# Reading an antibody interface with a bacterial monooxygenase

Target, a bacterial antibiotic biosynthesis monooxygenase: MERPVILERAIFAIKPGQAKDFEAAFAKAGPLIRAAKGCVQADMRPGIENPDSYILLVLWESVDDHMKGFRESPAFTEWRALLGPHFASPPAMEHYAEPL

Starting antibody Fv, heavy chain (HC) and light chain (LC): VH: EVQLVQSGAEVKKPGESLKISCKGSGYNFAYSFIGWVRQMPGKGLEWMGVIYPGDSDTRYSPSFQGQVTISADKSISTAYLQWSSLKASDTAMYYCARDLFDYVFGDIDPDSVVWGKGTTVTVSS VL: QSVLTQPPSASGTPGQRVTISCSGSSSNIGARSVYWYQQLPGTAPKLFIYRNNNRPSGVPDRFSGSKSGTSASLAISGLRSEDEADYYCAAVDSSLFALVFGTGTKVTVL

Structure prediction before any mutation:
């Protein structure tokens, strides 16, 4: 039986001049989150109105797979080391329930 | 069961150094954030900074940058807060807490928030 | 000085509703989730509200949170003597790249 998935939405504000470096870092970091237990899909998109803003959209089987599973793993240590240096401010993150 | 056990109360004189500890158990210490919070007598809570023990990456509140050192030894599941030269104004309760601030996720899991019982530091002549 | 401002005190009789305001800015409450902590005398703080209006397991449903614009509010309905404590709001501040606590509100049960 398929389970409903939930959506993680994270907004990243990137330091001026570092957008291309951030994109290169995500090319390495993306596989880490996509391989996480319970991750169904993960996509990072640059902003159109603000090119230094990025949205990460991740489909998870559960909030716990994200907040306990991935967050408390060695993969998260590497993911944060790759992406963290580029943040102008802490990411803004929320979860959304299954589609209507 | 997740616990944070803090070192005992300290009575010091101005100019002395001090290093207080916070030992975590019941979870993987390397993969959670440890923050430090000061509470001066009769005053509110002040966030001092945070460390990720997995790689020792550390961030400070602007008010505490250069005033204290936050460190961790993940091999013994222990975080530290230290002063090279104490002042009387450092007299306070100091709490460690798990996952108050995650500067990479931007939000926290409420189930992962755990506070130590605090360490009282008294600095007086 | 403090980024998040609360009234220093609030009081009520048992059964009354007490509200506590928390005033911030666009760089914190305006853009970020609000958390509330209860601190009983002589103890460490305890998380009572997360993500504006959610309660952790074990927190009574008479505690509720809300957020509007750059301000947040904690409400305690059906006030009880065990609710006498200090209450702190908290939020991430994007400009400071830091967690900030409110100035604190002492709730007294008359």
């Amino acid at each position: 039986m398929e389970r409903p998935v939930i959506l993680e939405r994270a907004i990243f504000a990137i330091k001026p001049g570092q957008a291309k470096d951030f994109e290169a870092a995500f090319a390495k970091a993306g596989p880490l989150i996509r391989a996480a237990k319970g991750c169904v899909q993960a996509d990072m998109r640059p902003g159109i109105e603000n090119p230094d803003s990025y949205i990460l959209l991740v489909l998870w089987e559960s909030v716990d797979d994200h907040m306990k599973g991935f967050r408390e793993s060695p993969a998260f240590t590497e993911w944060r080391a790759l992406l963290g240096p580029h943040f102008a401010s802490p990411p803004a993150m929320e979860h959304y329930a299954e589609p209507l | 069961e997740v616990q944070l056990v803090q070192s005992g109360a300290e009575v010091k004189k101005p100019g002395e150094s001090l290093k207080i500890s916070c030992k975590g158990s019941g979870y993987n210490f390397a993969y959670s954030f440890i923050g430090w919070v000061r509470q001066m007598p009769g005053k509110g809570l002040e966030w001092m900074g945070v460390i990720y023990p997995g790689d020792s990456d550390t961030r400070y509140s602007p008010s505490f940058q250069g005033q204290v050192t936050i460190s961790a030894d993940k091999s013994i599941s222990t975080a530290y807060l230290q002063w090279s030269s104490l002042k009387a104004s450092d007299t306070a309760m100091y709490y460690c807490a798990r996952d108050l601030f995650d500067y990479v996720f931007g939000d926290i899991d409420p189930d992962s928030v755990v506070w130590g019982k605090g360490t009282t530091v008294t600095v007086s002549s | 000085q403090s980024v998040l401002t609360q009234p220093p005190s609030a009081s009520g009789t048992p059964g009354q509703r007490v509200t506590i305001s928390c005033s911030g800015s666009s760089s914190n409450i305006g853009a970020r989730s609000v958390y509330w902590y209860q601190q009983l005398p002589g103890t460490a703080p305890k998380l009572f509200i997360y993500r504006n209006n959610n309660r952790p397991s074990g927190v009574p449903d008479r505690f509720s949170g809300s957020k509007s614009g750059t301000s947040a509010s904690l409400a305690i309905s059906g006030l009880r003597s065990e609710d006498e404590a200090d209450y702190y709001c908290a939020a991430v501040d994007s400009s400071l790249f830091a967690l900030v606590f409110g100035t604190g509100t002492k709730v007294t049960v008359l």

The site spans a mostly helical stretch from H66 to A81, a loop from F87 to P91, and a strand from A92 to H95. Antibody residues carry HC or LC and are numbered sequentially along each chain; unprefixed residues are the target's.

All structures and binding outcomes here are computer predictions, not measurements. Each variant is built on, and compared with, the best design so far.

## 1. What does HC D111E do in CDR-H3?

Result: Predicted binding is essentially unchanged, and the edit is not kept. Glutamate preserves the salt bridge to K68 but loses aspartate's packing against it, suggesting that either acid can serve.

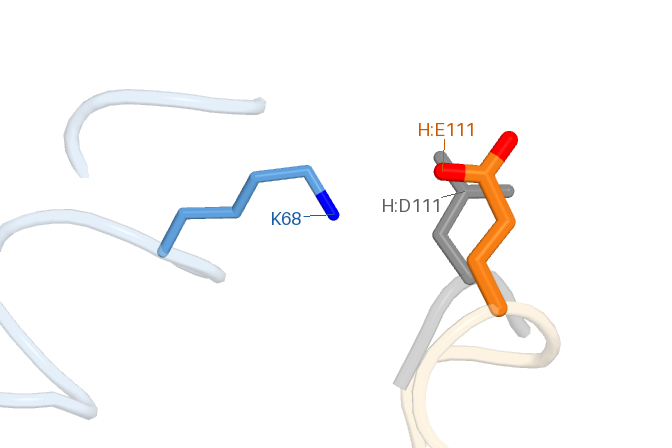
HC D111E beside K68, with the old side chain gray, the new one orange and target residues blue, as in all close-ups. Throughout, dashed lines are the polar contacts of just the one model drawn; a bond that most other predictions lack is treated as absent in the text.

## 2. How do HC D55N in CDR-H2 and HC D109S in CDR-H3 fare?

Result: The variant is a much poorer predicted binder. HC D55 pairs with R80, while HC D109 pairs with K68 and touches M67. Removing both charges plausibly weakens these anchors, but the variant cannot be placed reliably, so its contacts are unknown.

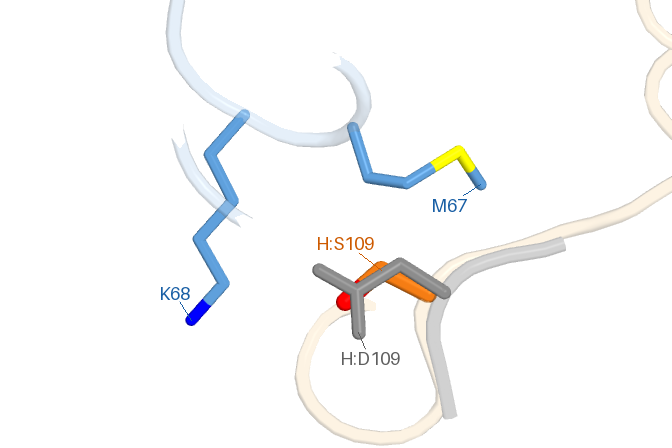
HC D109S with M67 and K68.

## 3. What follows from HC Y52V and HC D55M, both in CDR-H2?

Result: The pair is computed to be unfavorable. Valine still touches R80 but loses tyrosine's contact with F76 and hydrogen bond to T77. Methionine lies against R80 and A81 without a salt bridge. Either loss could be responsible.

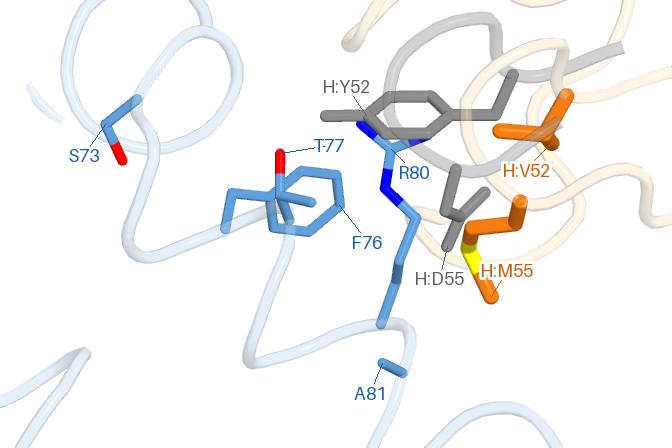
HC Y52V and HC D55M with F76, T77, R80 and A81.

## 4. What about HC D99P in CDR-H3 with LC F97Y in CDR-L3?

Result: This combination is computed to be strongly unfavorable. Proline removes the charge that pairs with R71 and restricts the backbone. Tyrosine adds a hydroxyl to a ring that rests along F87 through P90. No dependable structure emerges to show which matters.

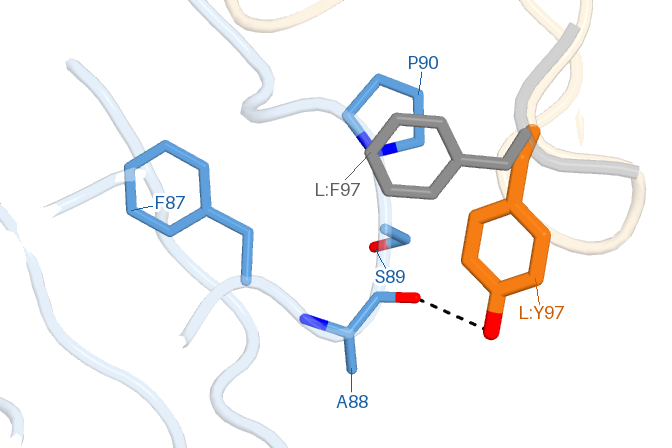
LC F97Y with F87, A88, S89 and P90.

## 5. How does HC D55T fare alone?

Result: It gives a poorer predicted binder. Threonine only grazes T77 and R80, where aspartate forms a salt bridge to R80. This isolated edit supports the inference that negative charge is useful here.

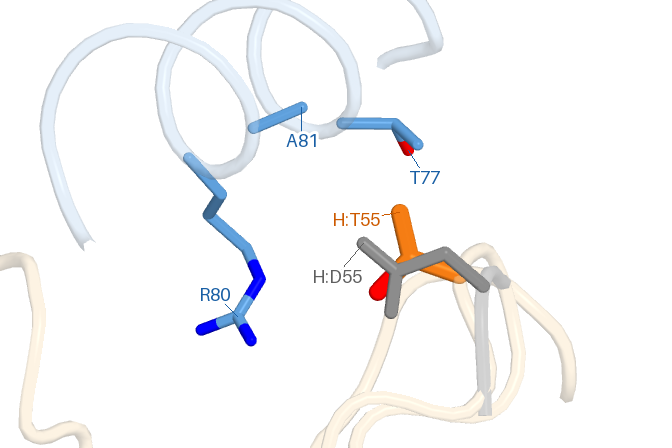
HC D55T with T77, R80 and A81.

## 6. What do HC Y103W and HC G106F do in CDR-H3?

Result: The pair is computed to be roughly neutral and is not kept. Tryptophan stays against R80 without tyrosine's hydrogen bond, and phenylalanine, like glycine, hardly reaches P91. HC F33 gains contact with R80, while neighboring CDR-H3 residues lose packing against R71, F76 and P90.

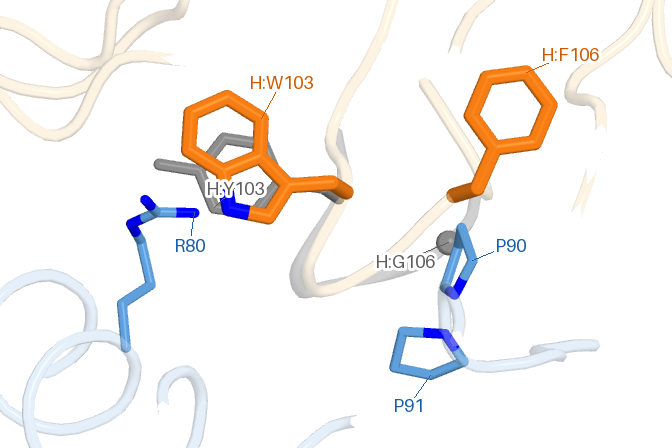
HC Y103W and HC G106F with R80, P90 and P91.

## 7. And HC Y103F with HC V104W in the same loop?

Result: Predicted binding stays about level, so neither edit is retained. HC F103 leaves R80 and skims P90 and P91. HC W104 keeps valine's contacts with R80 and F87 but loses F76. The added bulk appears tolerated without benefit.

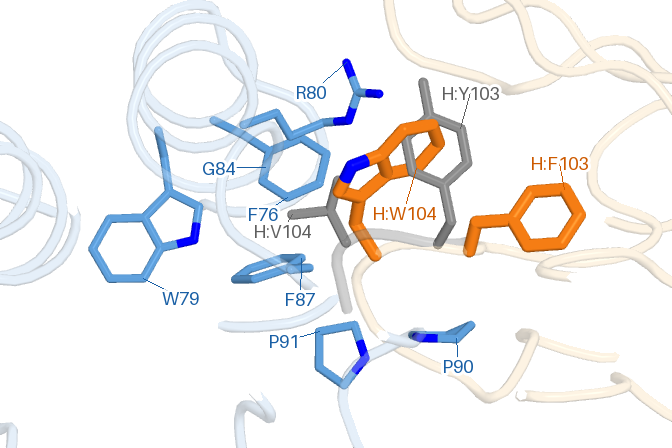
HC V104W and HC Y103F with F76, R80, F87, P90 and P91.

## 8. How do HC Y31Q in CDR-H1 and HC D55Y fare?

Result: Together they make a poorer predicted binder. Glutamine trades tyrosine's packing along E72, S73 and P74 for hydrogen bonds with T77 and R80. HC Y55 rests on A81. Both HC 55 and HC D57 lose their salt bridges to R80, and a new one from HC D102 apparently does not compensate.

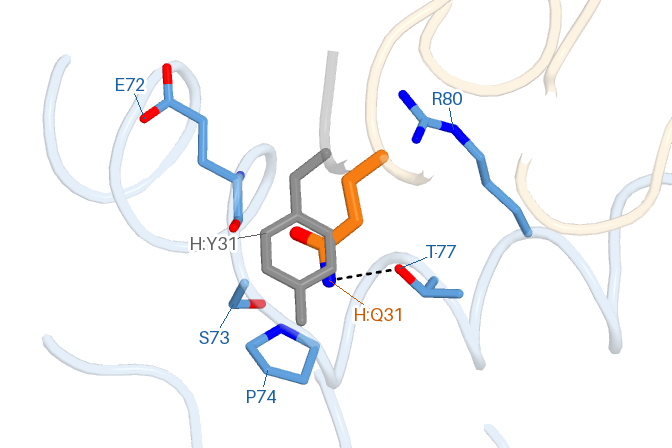
HC Y31Q with E72, S73, P74, T77 and R80.

## 9. What does LC S94T do in CDR-L3?

Result: The edit is computed to be favorable and joins the best design so far. Serine brushes S89 and P90; threonine, larger by a methyl group, also brushes A88. LC R32 loses its packing against P90 and hydrogen bond to the P91 backbone. These contacts do not explain the gain.

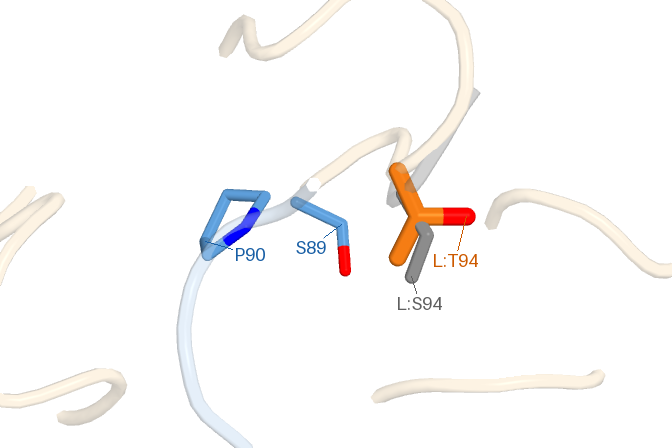
LC S94T with S89 and P90.

## 10. What follows from HC Y52D with HC D111N?

Result: The variant is a far poorer predicted binder. HC D52 forms a salt bridge to R80 but gives up F76 and T77, while HC D55 and HC D57 lose their bridges to R80. The clustered acids may compete. HC N111 no longer pairs with K68, and the link between HC R98 and E72 also disappears.

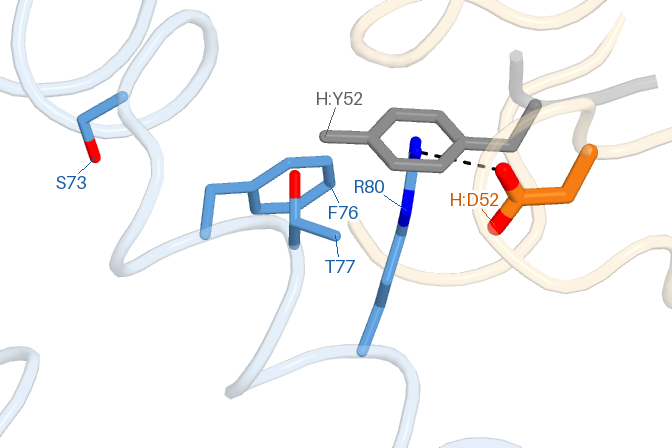
HC Y52D with S73, F76, T77 and R80.

## 11. What about leucine at two positions, HC Y31L and HC G106L?

Result: The pair is computed to be strongly unfavorable. HC L31 keeps tyrosine's contacts from E72 to P74, and HC L106 now rests against P90. However, HC F101 loses P90, HC R98 loses its salt bridge to E72, and HC D109 sits near that like-charged residue. These indirect shifts may account for the drop.

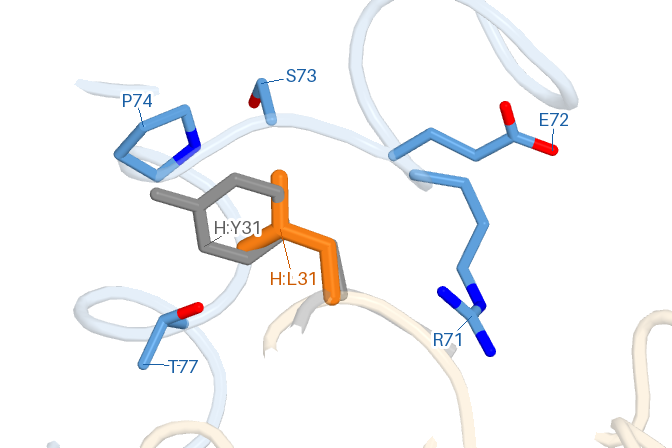
HC Y31L with E72, S73, P74 and T77.

## 12. How do HC G54A in CDR-H2 and HC V104S fare?

Result: The variant is a better predicted binder, and both edits carry forward. Alanine, like glycine, only grazes T77. Serine exchanges valine's packing against F76, R80 and F87 for a hydrogen bond to R80. A small polar group may suit the arginine, though neither edit is tested alone.

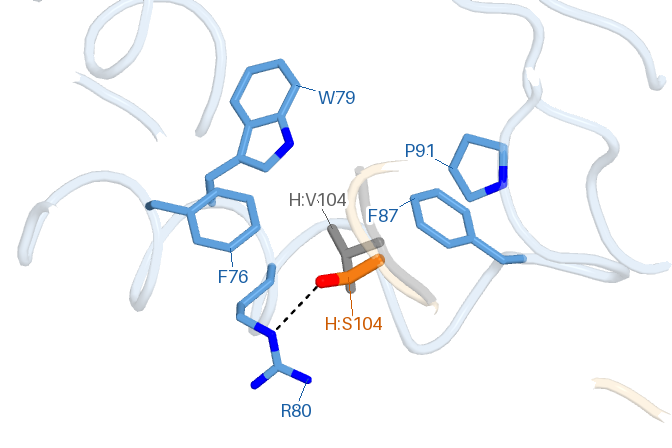
HC V104S with F76, R80 and F87.

## 13. What do HC Y103F and HC D107Q do in CDR-H3?

Result: Computed to be favorable, both become part of the best design so far. Phenylalanine stays against R80 without tyrosine's hydrogen bond. Where aspartate scarcely reaches M93, the longer glutamine lies against it and hydrogen-bonds to its backbone. HC F33 also gains contact with R71, and HC D57 packs against R80. The new link to the strand may help, but credit belongs to the pair.

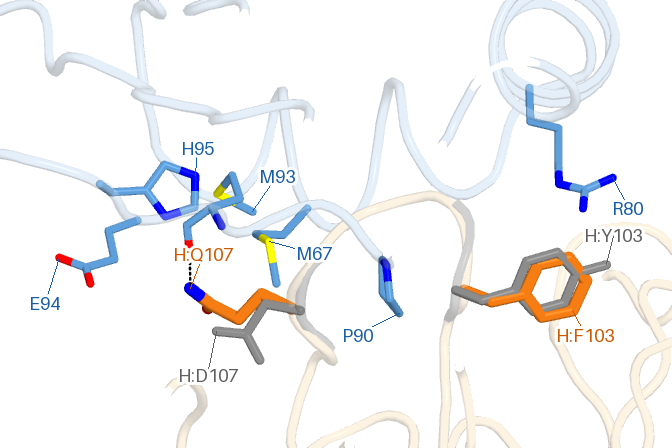
HC Y103F and HC D107Q with R80, P90, M93 and H95.

## 14. How does HC Y31F fare alone?

Result: Predicted binding is about the same, so tyrosine stays. Phenylalanine keeps the packing along E72, S73 and P74, and a backbone hydrogen bond with R71 appears. The tyrosine hydroxyl seems dispensable.

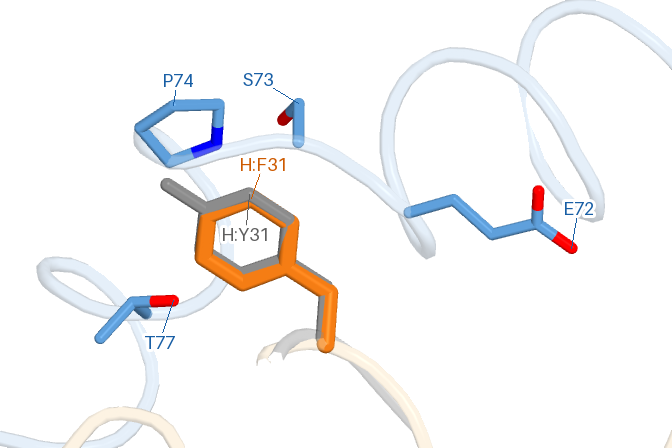
HC Y31F with E72, S73 and P74.

## 15. What follows from HC D102G and HC F105L in CDR-H3?

Result: The pair is computed to be unfavorable. Glycine gives up the salt bridge to R71 and makes no lasting contact. Leucine keeps R71 and F76 but loses phenylalanine's reach to H66, M67 and M93. Lost charge, reduced packing or both could explain it.

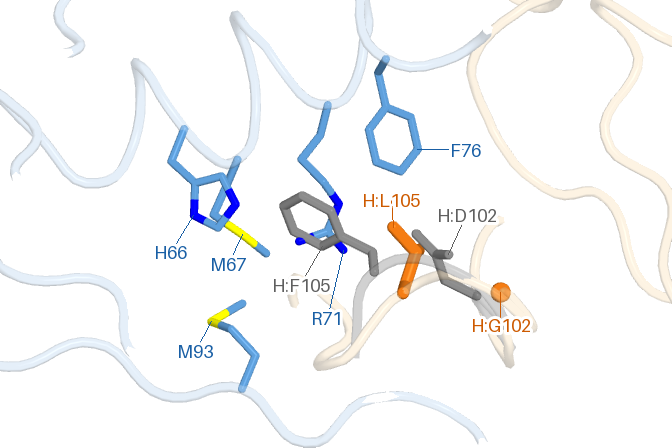
HC F105L and HC D102G with H66, M67, R71, F76 and M93.

## 16. What does HC Y52R do in CDR-H2?

Result: It makes a much poorer predicted binder. Arginine keeps tyrosine's contacts with F76, T77 and R80 and adds a hydrogen bond to the R71 backbone. However, it brings positive charge close to R80, and repulsion probably outweighs that addition. HC D111 also loses its bridge to K68.

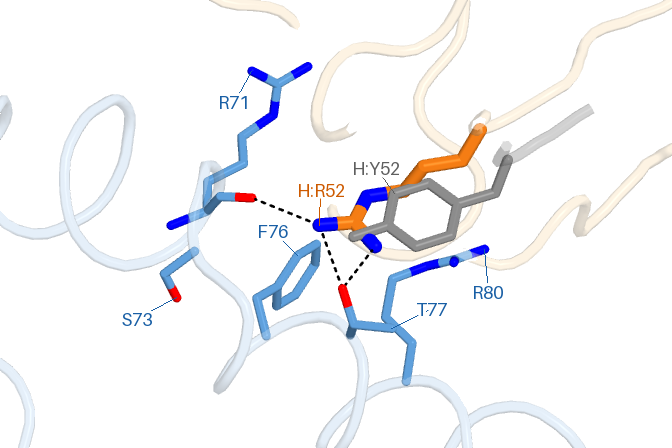
HC Y52R with R71, F76, T77 and R80.

## 17. What about HC D109N with LC V92F in CDR-L3?

Result: This variant is a poorer predicted binder. Asparagine removes the like-charge encounter with E72 but also the salt bridge to K68. LC F92 touches P90 just as valine does. The lost bridge is a plausible cause, though HC Y52 also shifts its hydrogen bond from T77 to R71.

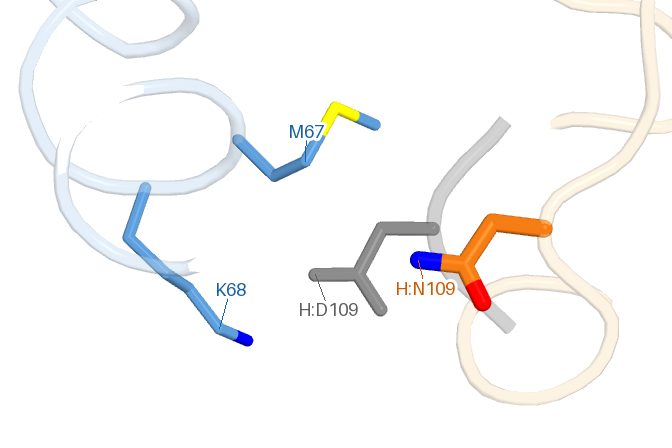
HC D109N with M67 and K68.

## 18. How do HC D57F in CDR-H2 and HC G106A fare?

Result: They are computed to be strongly unfavorable. Phenylalanine touches R80 but cannot replace aspartate's salt bridge. Alanine, like glycine, only skims P91 through M93. HC F103 and HC S104 also lose their packing and hydrogen bond to R80, respectively, suggesting wider disruption around that arginine.

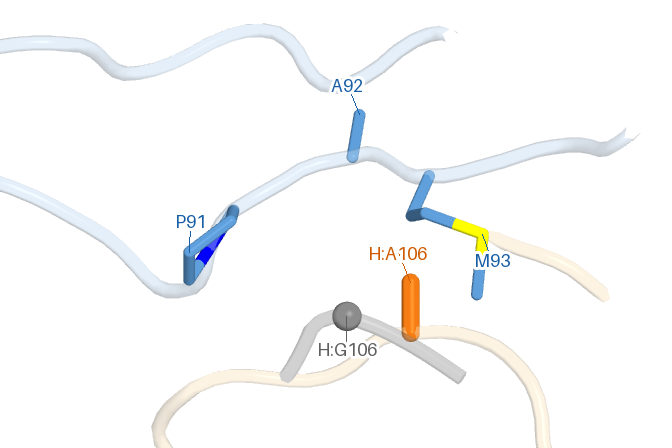
HC G106A with P91, A92 and M93.

## The final design

The best design overall is variant 13, a far better predicted binder than the start, with a confidently modelled interface. It carries LC S94T, HC G54A, HC V104S, HC Y103F and HC D107Q.

Final sequence: VH: EVQLVQSGAEVKKPGESLKISCKGSGYNFAYSFIGWVRQMPGKGLEWMGVIYPADSDTRYSPSFQGQVTISADKSISTAYLQWSSLKASDTAMYYCARDLFDFSFGQIDPDSVVWGKGTTVTVSS VL: QSVLTQPPSASGTPGQRVTISCSGSSSNIGARSVYWYQQLPGTAPKLFIYRNNNRPSGVPDRFSGSKSGTSASLAISGLRSEDEADYYCAAVDTSLFALVFGTGTKVTVL

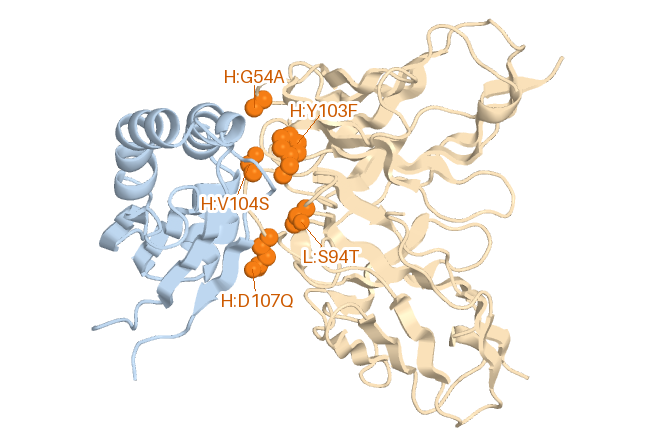
The final complex, with the target pale blue, the antibody pale orange and side chains that differ from the start as orange spheres.

## What this target wants from a binder

The predictions favor acids facing the target's basic residues: HC D55 and HC D57 at R80, HC D99 and HC D102 at R71, and HC D109 and HC D111 at K68, where HC E111 also serves. HC R98 complements E72. Only HC D55 has its charge removed in isolation, so the evidence for the others is less direct.

Aromatic rings supply much of the modelled packing: HC Y52 at F76, T77 and R80, HC F105 between the helical stretch and M93, tyrosine or phenylalanine at HC 31 along E72 to P74, and LC F97 along F87 to P90.

The computed gains come with LC T94, with HC A54 plus a small hydrogen-bonding HC S104, and with HC F103 plus a neutral HC Q107 that reaches the M93 backbone.

The predictions argue against stripping the anchoring acids, replacing HC Y52, or putting positive charge beside R80. Extra bulk in CDR-H3 brings no computed benefit in these variants.